The target is the archaeal small ribosomal subunit protein eS6: MEIKLVISDPSSGKAHQFELKDEKARIFLGKKIGDTVDLTPIGFPGYKVKITGGSDKDGFPMRKDVQGTGRRRILLSSGPGYRPREKGIRKRKTVRGNTISEEIVQVNVKVIESGEKSLEELRGG

The starting binder is an antibody Fv: VH: QVQLQQSGPRLVRPSQTLSLTCAISGDSISNASVLWSWIRQSPSRGLEWLGRTYGYKPRYNDYAVSVKSRITVNPDTSRNQFTLQLNSVTPEDTALYYCARIEVSLFSSPKEYWGQGTLVTVSS VL: QSALTQPASVSGSPGQSITISCTGTSSDVRGFLFVSWYQQHPDKAPKVLLYDVSNRPSGVSSRFSGSKSGNTASLTISGLQAEDQADYHCSSYDSNGKLVFGGGTKLTVL

Structure prediction before any mutation:
């Protein structure tokens, strides 16, 4: 299992990207959009993050309001998976459920508690 | 080299508070890469992780569910040490108690050091 | 009772290879992460043999190897020696980042 972890830091306004493999990536399995995850065991001491989204191996975005790990075709007005040219136009689009499985390749999180080291220090190390 | 030296009483009466100290040499309690941990061992339960503190920021502390209501782990930056407090002990808390330095890292091989152990008996 | 299941004892003769298993209490691998192995001789603190399933710290013999498949991890000791007689413990982090241990395995070298 291999994921791209995208960490958004509201305090700095920056996003940082880390590649996680195998056991480090599996810390996210079964977690849902909105869940808090302690990143300390994978080498981010003191960091707690909230899952905001992600995408699967074929690029389908996760949606908070779709339960489970699977893909579903749903009617969308806007948001993850659909960007209409005009407001009010709805289309059926394939999206990914809100729960992380082994088919997820990108996980987006935001920092809710920072550790002592900055994310730049952790990337450089 | 990093060494962990434990101290504290060997006999505690039921309902009292067990209090142990782990003094650190060769590293700082404020080392941001380290989980300063307490682990105990008994014949009936084996090794049991009790909890950890994270430098001088107790709000990051994490505890085993089994002891969560009774445990506190406190860092002391001025003395470069950390303590275990376990309230309302019973004979089931009789065990060999260890402190440990467990390092976490994205890239490097972590180093792990354990204290010598303190056998604590909870008995009338 | 233990979060991780190990056999209570194993035995082997000098020169043989032995394997000690460690199984999570759930079939869900999300509760069985970052498996480490410890060796503990009598009256001593546990010593790390392997971390993150298969990585050896400096100074640990290559006779010790580890693997993980699904919800089961294995410690293999090749070329068994008398000094390998000890207790062996596995540990993992659960899905909430808490450290958990197995019940321990007593290895007897015959």
């Amino acid at each position: 299992m291999e994921i791209k972890l995208v960490i958004s830091d509201p305090s700095s306004g920056k996003a940082h990207q880390f590649e996680l493999k195998d056991e480090k990536a599996r810390i996210f399995l079964g977690k849902k959009i909105g869940d808090t995850v302690d990143l300390t065991p994978i080498g981010f001491p003191g960091y707690k993050v909230k899952i905001t989204g992600g995408s699967d191996k074929d690029g389908f975005p996760m949606r908070k309001d779709v339960q489970g790990t699977g893909r579903r075709r749903i009617l969308l007005s806007s948001g993850p998976g659909y960007r209409p040219r005009e407001k009010g136009i709805r289309k059926r689009k394939t999206v990914r459920g809100n729960t992380i499985s082994e088919e997820i390749v990108q996980v987006n999180v935001k920092v809710i508690e920072s550790g002592e080291k900055s994310l730049e220090e952790l990337r450089g190390g | 080299q990093v060494q962990l030296q434990q101290s504290g009483p060997r006999l505690v009466r039921p309902s009292q508070t067990l209090s142990l100290t782990c003094a650190i040499s060769g590293d700082s309690i404020s080392n941001a890469s380290v989980l300063w941990s307490w682990i105990r061992q008994s014949p009936s339960r084996g090794l049991e992780w009790l909890g950890r503190t994270y430098g001088y920021k107790p709000r990051y502390n994490d505890y085993a569910v089994s002891v969560k209501s009774r445990i506190t782990v406190n860092p002391d930056t001025s003395r470069n040490q950390f303590t275990l407090q376990l309230n309302s002990v019973t004979p089931e808390d009789t065990a060999l108690y260890y402190c440990a330095r467990i390092e976490v890292s994205l890239f490097s091989s972590p180093k792990e050091y354990w204290g010598q152990g303190t056998l604590v008996t909870v008995s009338s | 009772q233990s979060a991780l299941t190990q056999p209570a004892s194993v035995s082997g003769s000098p020169g043989q290879s032995i394997t000690i298993s460690c199984t999570g209490t759930s079939s869900d691998v999300r509760g069985f992460l970052f498996v480490s192995w410890y060796q503990q001789h009598p009256d001593k603190a546990p010593k790390v043999l392997l971390y993150d399933v298969s990585n050896r710290p400096s100074g640990v013999s290559s006779r010790f190897s580890g693997s993980k498949s699904g919800n089961t991890a294995s410690l293999t000791i090749s070329g068994l020696q008398a000094e390998d007689q000890a207790d062996y413990h596995c540990s993992s982090y659960d899905s909430n980042g808490k450290l958990v241990f197995g019940g321990g395995t007593k290895l007897t070298v015959l």

The site centres on the target loop from T40 to G46, flanked by the stretch from E23 to K31 and by a second loop around E116. The heavy chain covers much of the central loop and reaches E116, while the light chain meets P41, I42 and the E23 stretch. Binder residues are marked heavy or light, and unmarked residues belong to the target. Numbering is sequential along each chain and follows no antibody scheme. All structures and changes in binding described here are computed predictions, not measurements.

Heavy Y56→K replaces a CDR-H2 tyrosine that rests against E116. The mutation is predicted to help binding relative to the starting design, and this mutant becomes the current lead. The lysine hydrogen-bonds to E116 through its backbone, and heavy S105 gains a backbone hydrogen bond to K24. Meanwhile, E116 loses its contact with heavy A32 and its salt bridge with heavy K57. A flexible, positive side chain may suit this acidic neighbour better than a ring does.

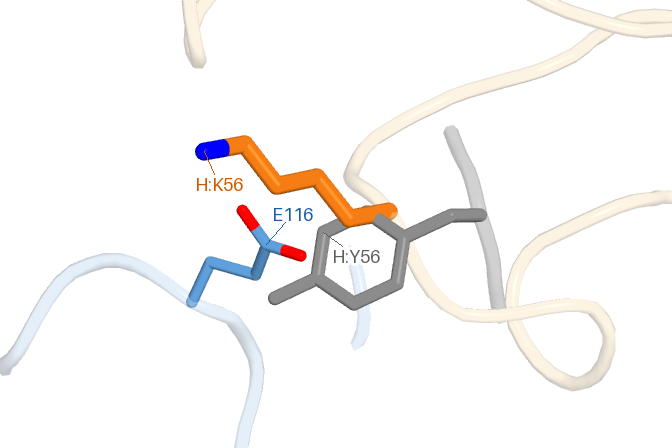
Heavy Y56→K beside target E116, with the old side chain in gray, the new one in orange and the target residue in blue. The close-ups each come from a single predicted structure, whose polar contacts are dashed; the description keeps to bonds found in a majority of the models.

Light G97→D puts an acid in CDR-L3, where the glycine only grazes P41. Here is what it does to the binder: predicted affinity falls far below that of the current lead, so the mutation is dropped. The mutant cannot be placed on the target reliably, leaving no contacts to interpret. One plausible cause is that the carboxylate would sit against nonpolar P41 and near the like charge of D38.

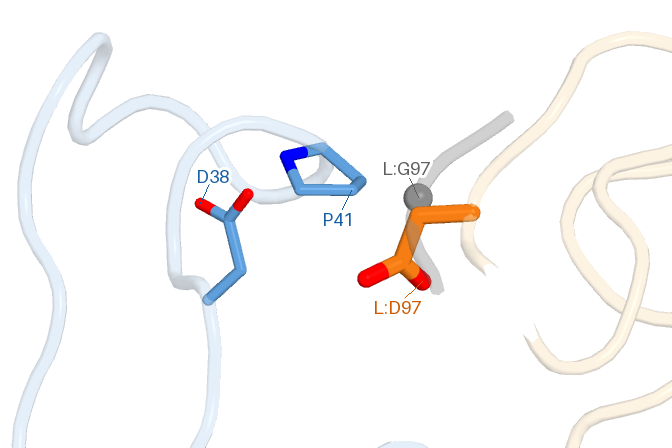
Light G97→D with target D38 and P41.

Heavy R52→Q changes a CDR-H2 arginine that has only marginal contact with T40. With glutamine, the binder is expected to bind less tightly than the current lead, and arginine stays. The glutamine finds no lasting partner on the target, although heavy Y54 gains a hydrogen bond to the P45 backbone. These contacts do not explain the loss. The arginine may contribute through its charge or by supporting nearby loops.

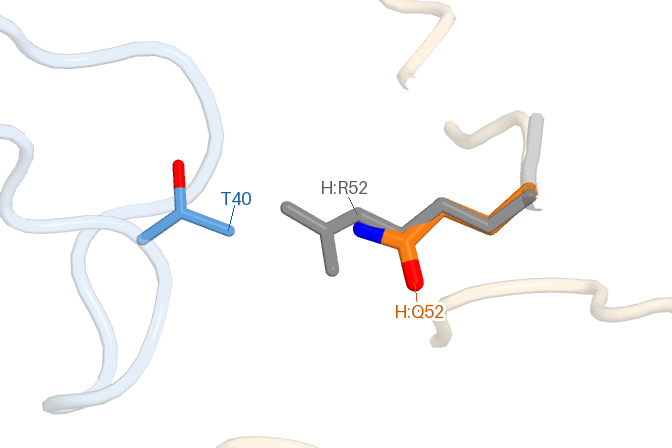
Heavy R52→Q with target T40.

Light G97→A adds a methyl group to the glycine at the edge of P41. The predicted outcome against the current lead is a gain, and the mutation is carried forward. The alanine packs against both D38 and P41, while heavy Y60 loses contact with G46. A small neutral group probably fills a gap here without the cost of aspartate's charge.

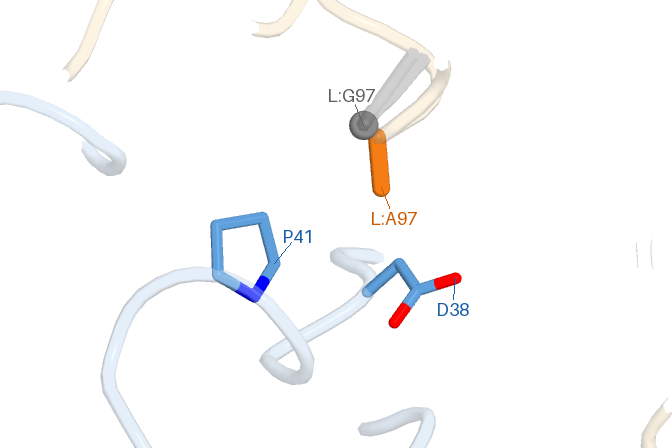
Light G97→A with target D38 and P41.

Heavy V104→W enlarges a CDR-H3 valine that sits on G43 and P45. Adding it to the current lead is expected to make binding much weaker, so valine stays. The tryptophan touches P41 instead of the valine's partners. Heavy S105 loses its backbone hydrogen bond to K24, though heavy Y60 regains G46. The indole is probably too large for the valine's place and disturbs how CDR-H3 lies on the central loop.

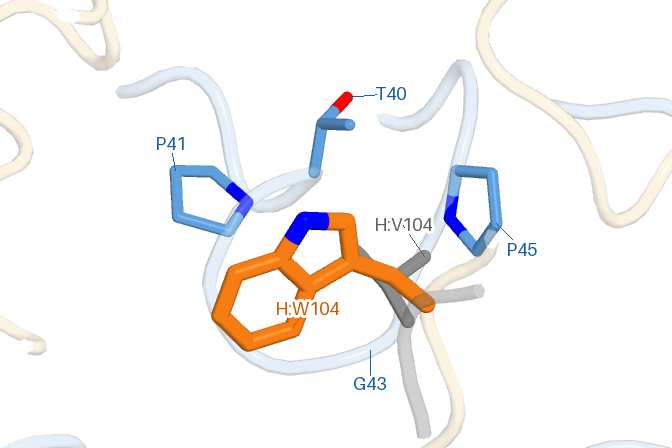
Heavy V104→W with target T40, P41, G43 and P45.

Light F34→L alters a CDR-L1 phenylalanine that contacts E23, K24, P41 and I42, and whose backbone hydrogen-bonds to E23. In the prediction it helps binding greatly, and this mutant takes over as the current lead. Leucine still lies against E23, K24 and P41 but gives up I42 and the hydrogen bond. Elsewhere, heavy V104 reaches P41, heavy Y60 meets G46, and heavy Y54 bonds to the P45 backbone. The smaller side chain may let the heavy chain settle closer to the central loop, outweighing the local losses.

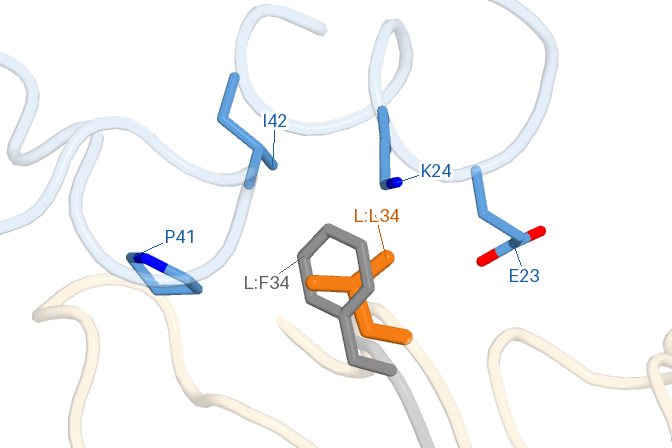
Light F34→L with target E23, K24, P41 and I42.

Heavy G55→P stiffens CDR-H2 at a glycine that just brushes E116. It leaves predicted affinity about unchanged, and the current lead keeps its glycine. Proline makes equally little contact with E116. Around it, heavy Y54 trades its hydrogen bonds to the P45 and E116 backbones for packing and a hydrogen bond at T40. Heavy A32 also gains E116, while heavy Y60 loses G46. These shifts appear to cancel out.

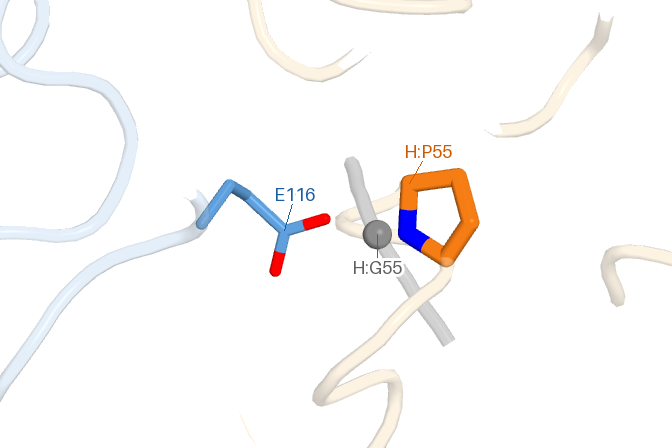
Heavy G55→P with target E116.

Heavy L35→Q puts an amide in place of the CDR-H1 leucine that leans on T40. With this mutation, the binder is expected to bind less tightly than the current lead, so leucine is retained. Glutamine still touches T40, and heavy A32 gains E116. Heavy Y54 turns toward T40, leaving E116 and losing its bond to the P45 backbone. The amide may shed water on binding without a hydrogen bond to repay that cost.

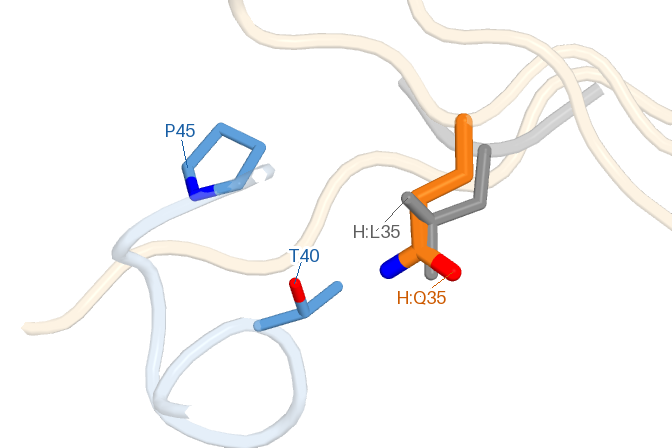
Heavy L35→Q with target T40 and P45.

Heavy L106→N replaces a CDR-H3 leucine that nestles against F18 and F44 and bonds to K24 through its own backbone. The computed outcome relative to the current lead is a loss, and the mutation is set aside. Asparagine keeps only the F44 contact. Heavy D62 is no longer close to the like charge of D38, but any relief seems insufficient. The aromatic patch probably needs a longer, nonpolar partner.

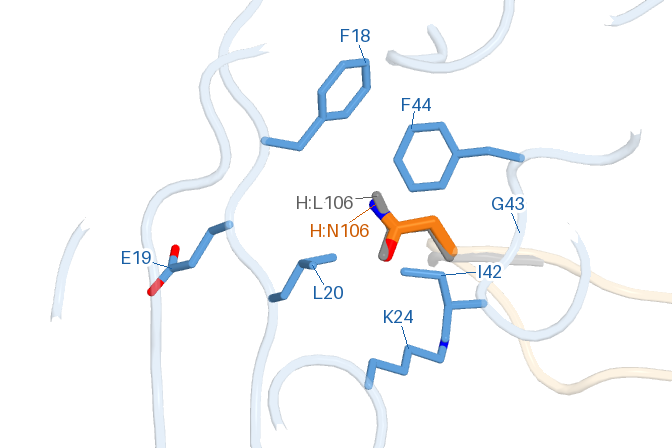
Heavy L106→N with the surrounding target residues, including F18, K24 and F44.

Heavy Y54→I removes a CDR-H2 tyrosine that lies across P45, G46 and E116 and hydrogen-bonds to the backbones of P45 and E116. Adding it is predicted to make little difference to binding, so the current lead stands. Isoleucine touches only P45. This suggests that nonpolar contact with the proline supplies much of the position's value, and that the tyrosine's hydrogen bonds add little net benefit.

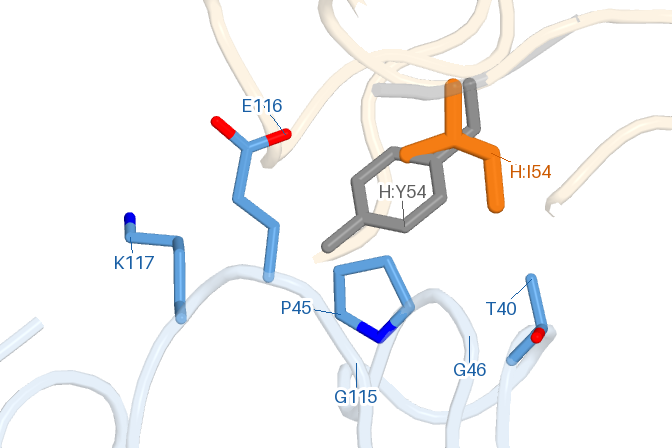
Heavy Y54→I with nearby target residues, including P45, G46 and E116.

Light R30→S shortens a CDR-L1 arginine that runs along G30 and K31. Modelled binding hardly changes, and the current lead keeps arginine. Serine contacts I27 instead, while light V29 gains R26 and light K68 packs against E23. This edge of the site seems able to exchange one set of contacts for another at little cost.

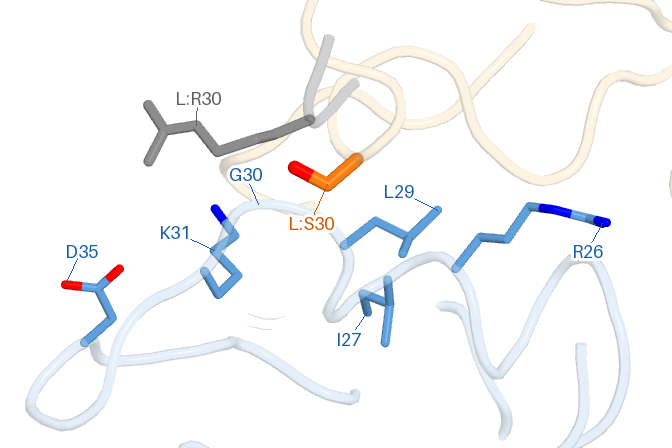
Light R30→S with nearby target residues, including R26, I27, G30 and K31.

Heavy Y54→E swaps the tyrosine spanning P45, G46 and E116 for an acid. It lowers predicted affinity relative to the current lead and is not kept. Glutamate touches P45 and hydrogen-bonds to the G46 backbone, while heavy K56 loses its backbone bond to E116. Since isoleucine is tolerated, the missing ring is an unlikely explanation by itself. A negative charge against P45 and close to E116 is the more probable cause.

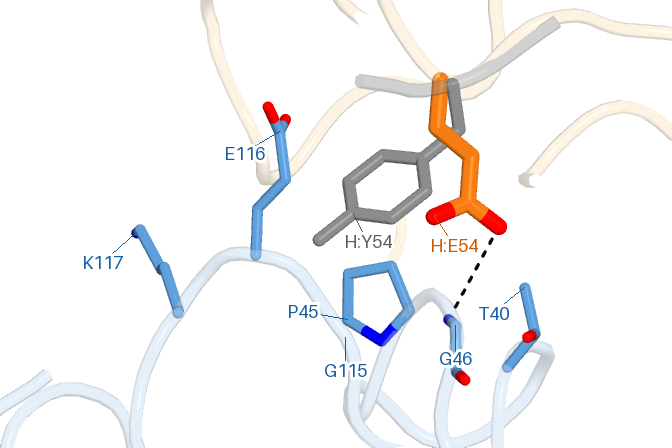
Heavy Y54→E with nearby target residues, including P45, G46 and E116.

Light L33→K brings a charge to a CDR-L1 position where leucine rests on R26 and I27. With lysine, the binder is expected to bind about as tightly, and the current lead is unchanged. Lysine preserves both contacts and adds a hydrogen bond to the R26 backbone, while light L34 gains I27. Heavy Y54 shifts to T40, giving up E116 and its bond to P45. Lysine's hydrocarbon stem probably stands in for leucine.

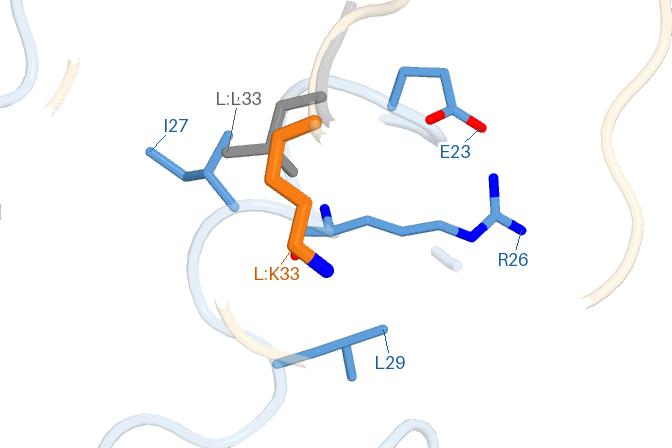
Light L33→K with target E23, R26, I27 and L29.

Heavy L35→Y puts an aromatic ring in place of the leucine beside T40. Adding it to the current lead is predicted to weaken binding, so leucine stays. Tyrosine contacts T40 and P45 and hydrogen-bonds to T40 and the G46 backbone, so the contacts alone do not account for the loss. Taken with the glutamine result, this suggests that the space suits a medium-sized nonpolar side chain.

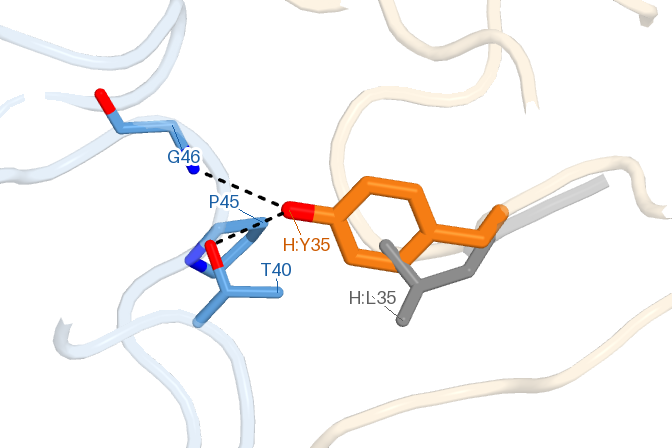
Heavy L35→Y with target T40, P45 and G46.

The best design of the series combines heavy Y56→K, light G97→A and light F34→L. It is predicted to bind far better than the starting design, and its interface is modelled with confidence.

Its sequence is: VH: QVQLQQSGPRLVRPSQTLSLTCAISGDSISNASVLWSWIRQSPSRGLEWLGRTYGKKPRYNDYAVSVKSRITVNPDTSRNQFTLQLNSVTPEDTALYYCARIEVSLFSSPKEYWGQGTLVTVSS VL: QSALTQPASVSGSPGQSITISCTGTSSDVRGFLLVSWYQQHPDKAPKVLLYDVSNRPSGVSSRFSGSKSGNTASLTISGLQAEDQADYHCSSYDSNAKLVFGGGTKLTVL

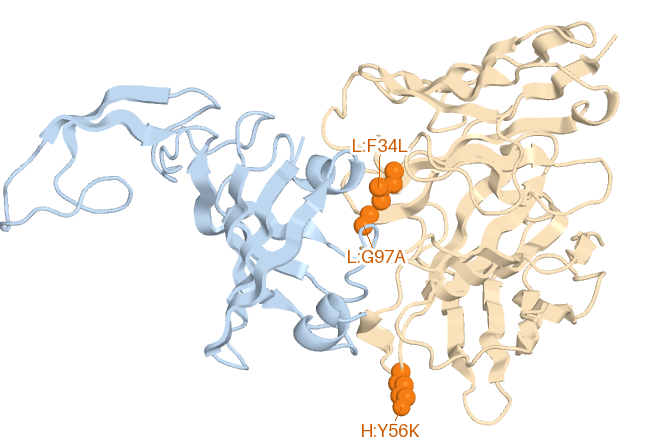
The whole final complex, with the target in pale blue, the binder in pale orange and the side chains that differ from the start as orange spheres.

Against this target, the predictions favor compact nonpolar side chains around the central loop. These are leucine at light 34 between K24 and P41, alanine at light 97 against D38 and P41, valine at heavy 104 over P41, G43 and P45, and leucine at heavy 35 on T40. Leucine at heavy 106 covers F18 and F44. Lysine is preferred to tyrosine at heavy 56 beside E116, and arginine to glutamine at heavy 52 despite its scant contact. There is more freedom at heavy 54, which accepts tyrosine or isoleucine, and at heavy 55, light 30 and light 33.

The predictions argue against acids near D38 or E116, a bulky ring at heavy 104 or light 34, and polar replacements for the leucines at heavy 35 and 106. At this site, matching side-chain size and polarity is a better guide to predicted binding than adding hydrogen bonds.